Designing a minibinder for a Colletotrichum serine-rich protein

The target is an extracellular serine-rich protein from Colletotrichum, or possibly one domain of it.

Target sequence: MKLTAAFASFLATLAAAAPTPQEDDPAVVFGISFTYENGTFTDLFDVPETLSGYPVASNGIVTNVFIYPPGNNPARCAFLEPEPSRQGLGAVSIIHATTIELSPPGEVGFMQCNRT

Starting binder sequence: SLSFAEQAEQARERLQPMFQIVLRRIREDFRRRGSSATEEEFEQDVRNIAEAMAKFFEILVKALAND

Backbone model:
Amino acid sequence: MKLTAAFASFLATLAAAAPTPQEDDPAVVFGISFTYENGTFTDLFDVPETLSGYPVASNGIVTNVFIYPPGNNPARCAFLEPEPSRQGLGAVSIIHATTIELSPPGEVGFMQCNRT
Amino acid sequence: SLSFAEQAEQARERLQPMFQIVLRRIREDFRRRGSSATEEEFEQDVRNIAEAMAKFFEILVKALAND
């Protein structure tokens, strides 16, 4: 047994109840959380679908990113350092919510995420 | 200084609010699918999300252990 398997089982038990009625439709966006080198992480924040780079501001060097794509459906995301560098920190194609590792880790200044 | 059990408990406490937000989103997404959605599909989506977030948990526990 790995630590991740035990935690995943714990989370699944929290979700056992049938879905309840919800508020009106939320915006169709990507849910994002950054993890920093010291293991801290951001609250989940929304990033719109864009092909031109959406500005974000990490408060440090990001090592991992949790991505919840719209509808939990396939998507692609790319991550770039802020200006002037705009160096690529990774791009990923995903089929549902996932956590990725940036390569290399870096300060994130822009994101480009779209459904596929 | 923290035991493994204390590290794991602290990590769970930090991640639970984020998981609740994500769980709300997947429930809303499932409701929008309407009558074509099955409980088994919902359970699979929750497991996939839990696995994705378990990587955050692992990272946080490792950071607490190394600090």

All structures and changes in binding described here are predictions of a computational model, not experimental observations.

The first trial, M18Q, ranks lower than the starting design, which remains the running best. M18, in the binder's first helix, rests against target residues S33, F41 and F66. The glutamine variant has no reliable bound structure, but a polar amide is plausibly a poorer partner than methionine for those aromatic rings.

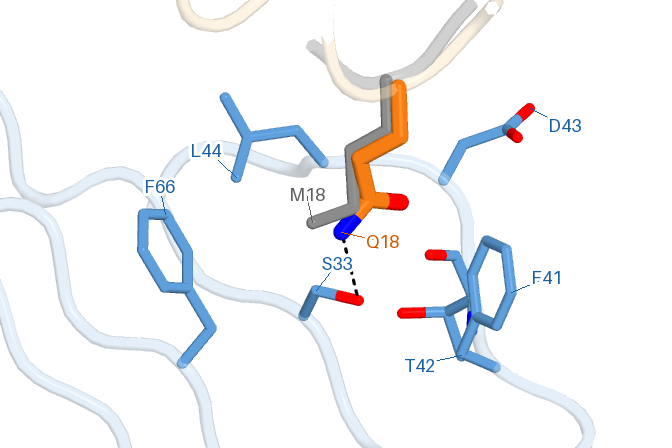
M18Q near target S33, F41 and F66, with the old side chain gray, the new one orange and target residues blue. Here and below, any dashes link polar atoms that lie close in one sampled model; the discussion ignores those that don't recur across predictions.

D29E, farther along the same helix, is disfavored by the calculation. The aspartate hydrogen-bonds to target Y68 and lies against target G71, whereas the glutamate variant cannot be placed with confidence. Since the charge is unchanged, the extra methylene may carry the carboxylate past its best position.

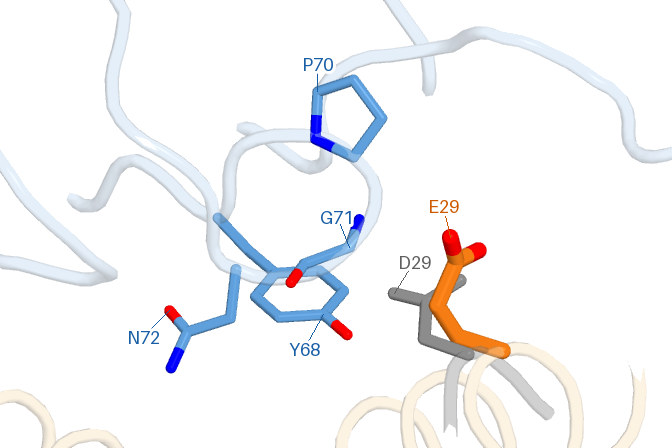
D29E with target Y68, G71 and N72.

With E28D, the ranking is about the same, and the edit is not kept. Neither acid has a lasting target contact at this first-helix position, which probably explains why length matters less here than one residue away.

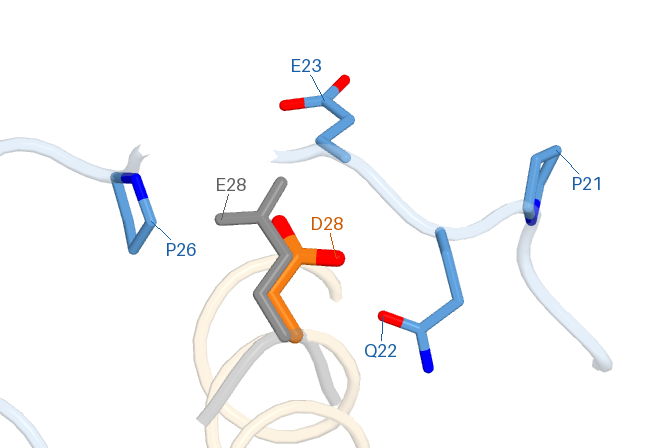
E28D with target P21, Q22, E23 and P26.

M18E ranks lower than the running best. It puts a charge where methionine meets target F41 and F66, and the resulting binding mode is uncertain. Stripping water from a carboxylate beside nonpolar rings is a likely cost.

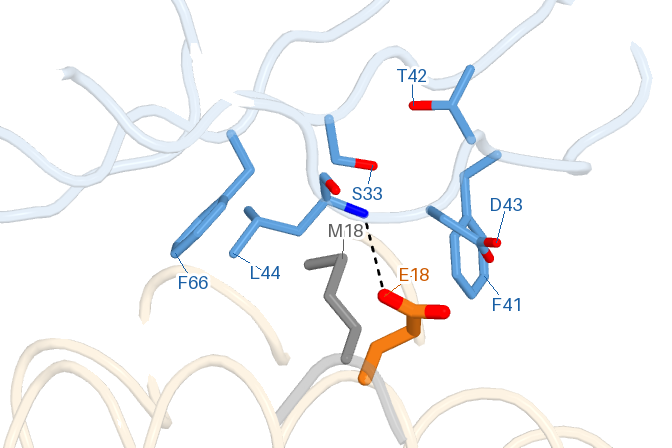
M18E with target S33, F41, D43 and F66.

R31K ranks roughly level and is set aside. Late in the first helix, arginine touches target P21 and Q22, while lysine forms a salt bridge with target E23. Binder I59 also gains contact with target T35. The new ion pair brings no evident benefit, perhaps because water competes for both charges.

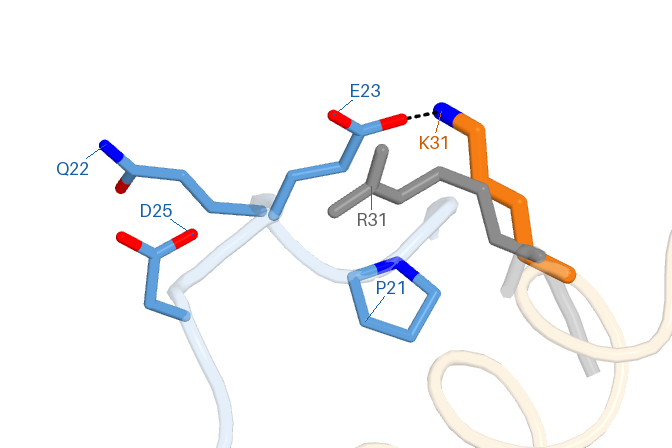
R31K with target P21, Q22 and E23.

The calculation disfavors L15Y. This first-helix leucine sits against target F7 and F41, linking a helix and a loop of the target. Tyrosine may be too bulky or too polar for that space, although no dependable structure is available to distinguish the two.

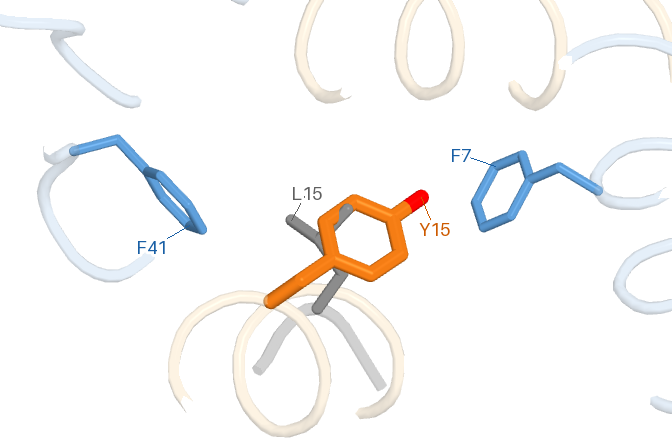
L15Y with target F7 and F41.

D29W ranks far lower. It removes the carboxylate that bonds to target Y68 and introduces a large ring system where aspartate meets target G71. The new arrangement is unresolved, but together with D29E, the result suggests a need for a short hydrogen-bond acceptor.

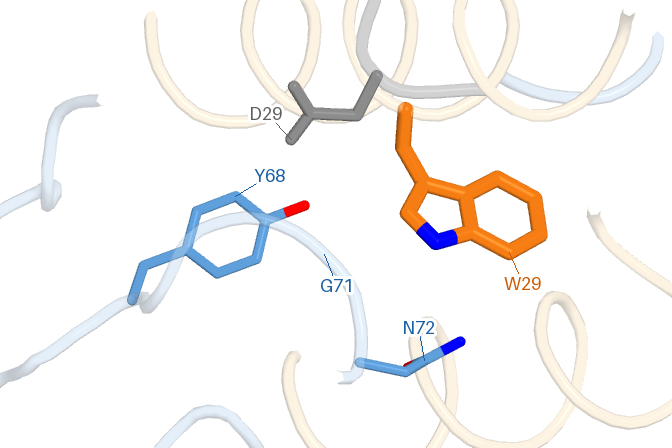
D29W with target Y68, G71 and N72.

A52W, in the binder's second helix, is strongly disfavored. Alanine fits against target F66 and T98, close enough for a backbone hydrogen bond with target T99. The variant has no trustworthy placement, and the likely reason is that so close an approach leaves no room for an indole.

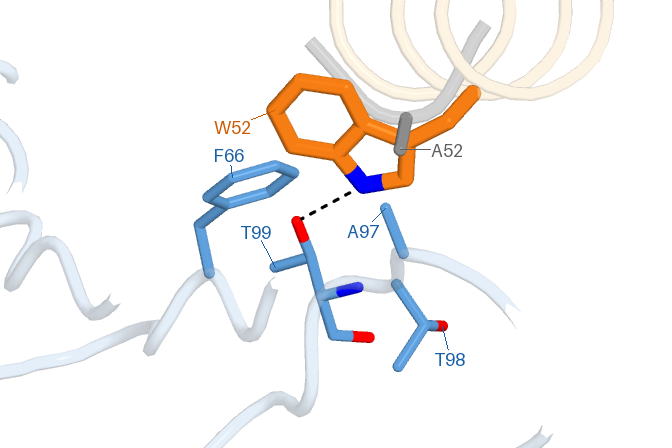
A52W with target F66, T98 and T99.

E58L leaves the ranking essentially unchanged, so the starting design is still the running best. In the second helix, glutamate leans on target T4, while leucine only grazes target A6. A hydrophobic side chain seems to offer little when it has so little surface to cover.

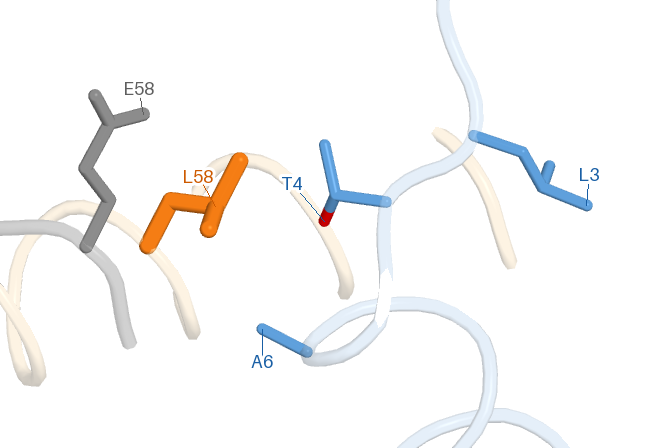
E58L with target L3, T4 and A6.

L60I ranks higher and becomes the running best. Leucine, late in the second helix, only brushes target G39 and F41, but isoleucine settles against the F41 ring. Moving the branch nearer the backbone apparently improves the fit without adding size. Elsewhere, binder R27 gains a hydrogen bond to the backbone of target A17, and binder F30 and R31 meet target P19, so the benefit may not be wholly local.

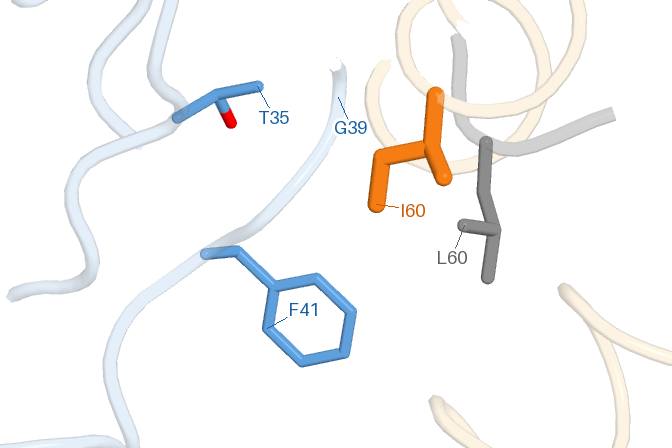
L60I with target T35, G39 and F41.

M18Q, now tried on the design carrying L60I, again ranks lower. Methionine here touches target S33 and F66. Glutamine hydrogen-bonds to target S33 and the T42 backbone and touches F41 and D43, but leaves F66. Target N72 also exchanges binder I26 for binder D45 and I49. The added hydrogen bonds apparently fail to repay the lost nonpolar contact and the cost of dehydrating an amide.

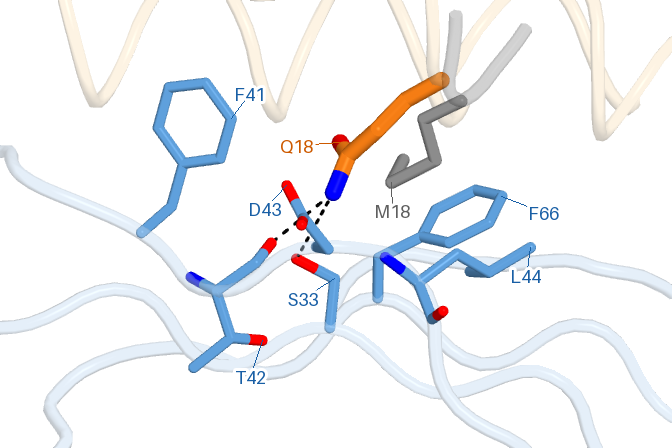
M18Q with target S33, F41, T42, D43 and F66.

M18Y is disfavored as well. Tyrosine hydrogen-bonds to target S33 and meets F41, D43 and L44, but not F66. Binder R33 and D45 gain hydrogen bonds to the target loop at G71 and N72, while binder V22 and I26 lose target Y68 and N72, respectively. All the replacements at position 18 are consistent with a preference for a flexible, nonpolar side chain.

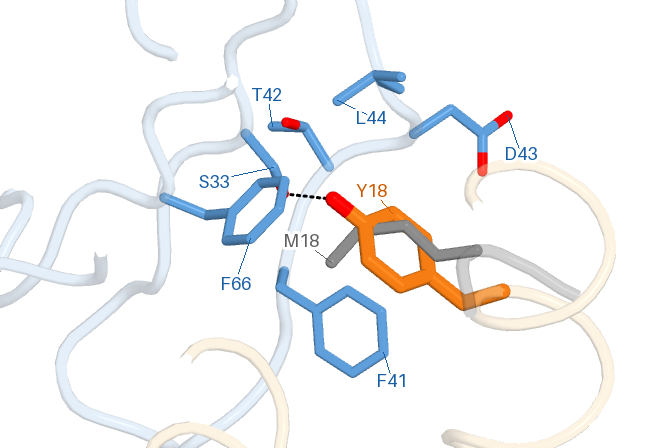
M18Y with target S33, F41, D43 and L44.

F56K ranks far higher and joins L60I in the running best. In the second helix, phenylalanine covers a mixed target patch of S33, T35, F41, F66 and T99. Lysine retains the F41 contact and hydrogen-bonds to S33 and T35. Its amino group probably satisfies hydroxyls that a phenyl ring can only cover, while its methylenes still suit the aromatic neighbor.

Other contacts shift with this edit. Binder R14 gains a salt bridge to target D43, and binder M18 and I21 reach target D43 and L44, respectively. Binder F4, R27 and R31 lose their respective contacts with target L3, A17 and P19. The share of each change cannot be separated.

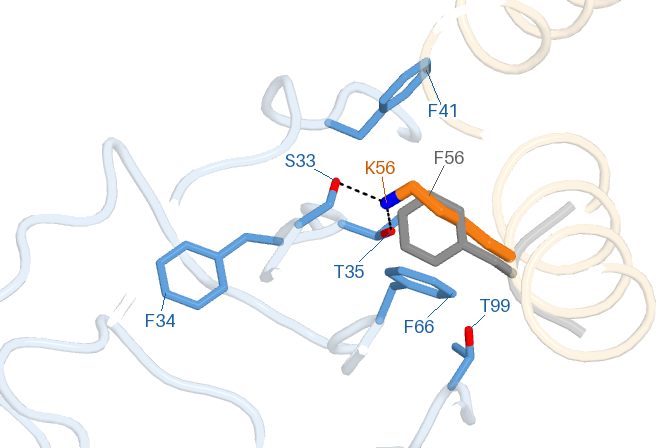
F56K with target S33, T35, F41, F66 and T99.

E28H is neither favored nor disfavored, and it is not carried forward. Glutamate has no stable partner, and histidine merely skims target Q22 and D25. Binder A52 gains target A97, while binder R33 loses a hydrogen bond to the target G71 backbone. As with E28D, the position appears peripheral.

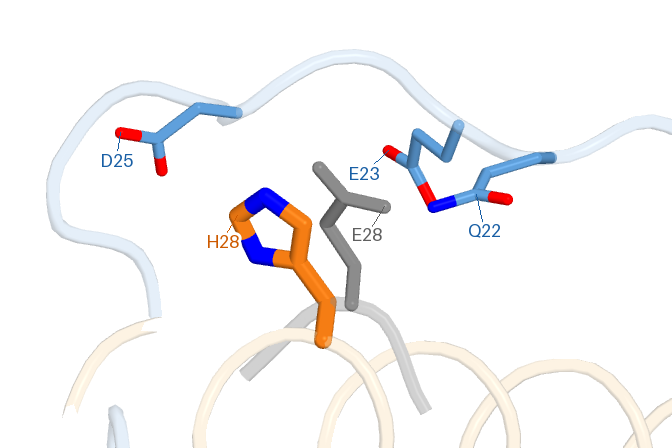
E28H with target Q22, E23 and D25.

R31A ranks about even with the running best, which stays in place. Arginine's contact with target Q22 gives way to alanine's with target P19 and P21. Since lysine and alanine each perform much like arginine, neither length nor charge seems essential here.

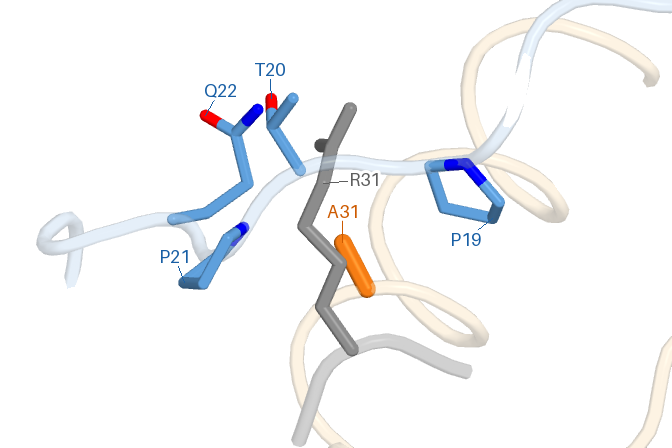
R31A with target P19, P21 and Q22.

With F57I, the design ranks lower. The second-helix phenylalanine lies against target F7, whereas isoleucine meets target F10. Binder I60 gains target G39, but binder R14 loses both its hydrogen bond to the target F41 backbone and its salt bridge to target D43. The aromatic pairing may help hold the binder in a position that allows those polar contacts.

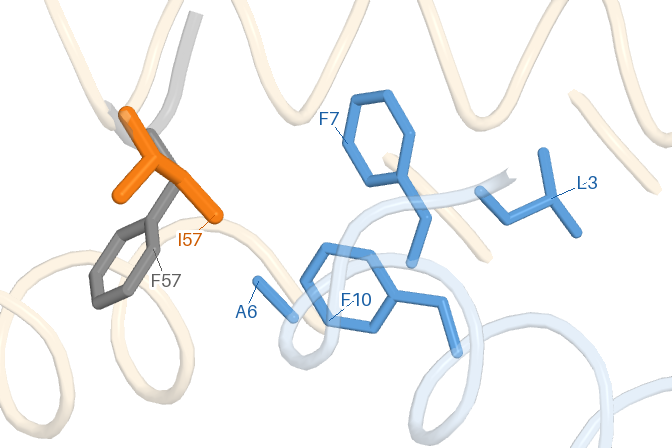
F57I with target F7 and F10.

V46W is disfavored by the calculation. Valine, in the second helix, scarcely reaches target A12 and A15, while tryptophan rests on target L14 and A15. Binder F4, R12 and F19 gain target M1, F10 and L14, respectively, and binder R31 loses target Q22. These contacts do not explain the lower rank.

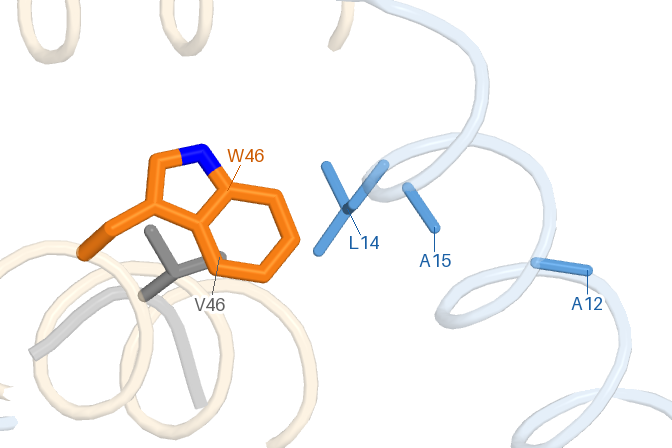
V46W with target A12, L14 and A15.

The overall best design carries L60I+F56K. It ranks far higher than the start, and its interface is predicted with confidence.

Final binder sequence: SLSFAEQAEQARERLQPMFQIVLRRIREDFRRRGSSATEEEFEQDVRNIAEAMAKKFEIIVKALAND

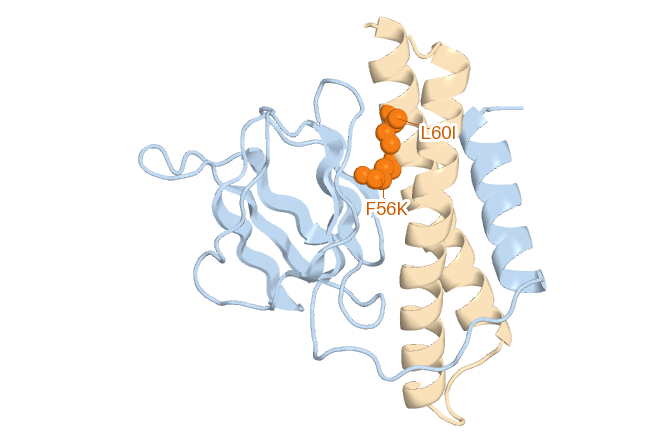
The final complex, with the target pale blue, the binder pale orange and the side chains changed by L60I+F56K as orange spheres.

The predictions favor a binder that covers the target's aromatic residues with well-fitted nonpolar side chains. Around target F41, this means leucine at binder position 15, flexible methionine at 18 and isoleucine at 60, with phenylalanine at 57 against target F7. Polar groups are favored at particular sites: lysine at binder position 56 for the hydroxyls of target S33 and T35, and short aspartate at 29 for target Y68. Small alanine suits position 52, where the binder closely approaches target F66, T98 and T99.

Binder positions 28, 31 and 58 tolerate the edits tried without benefit. The predictions argue against bulky rings at 15, 29, 46 and 52, a longer acid at 29, polar groups at 18 and loss of the ring at 57. Extra contacts alone do not ensure better predicted binding, which appears to depend on matching each side chain's shape and polarity to its patch of the target.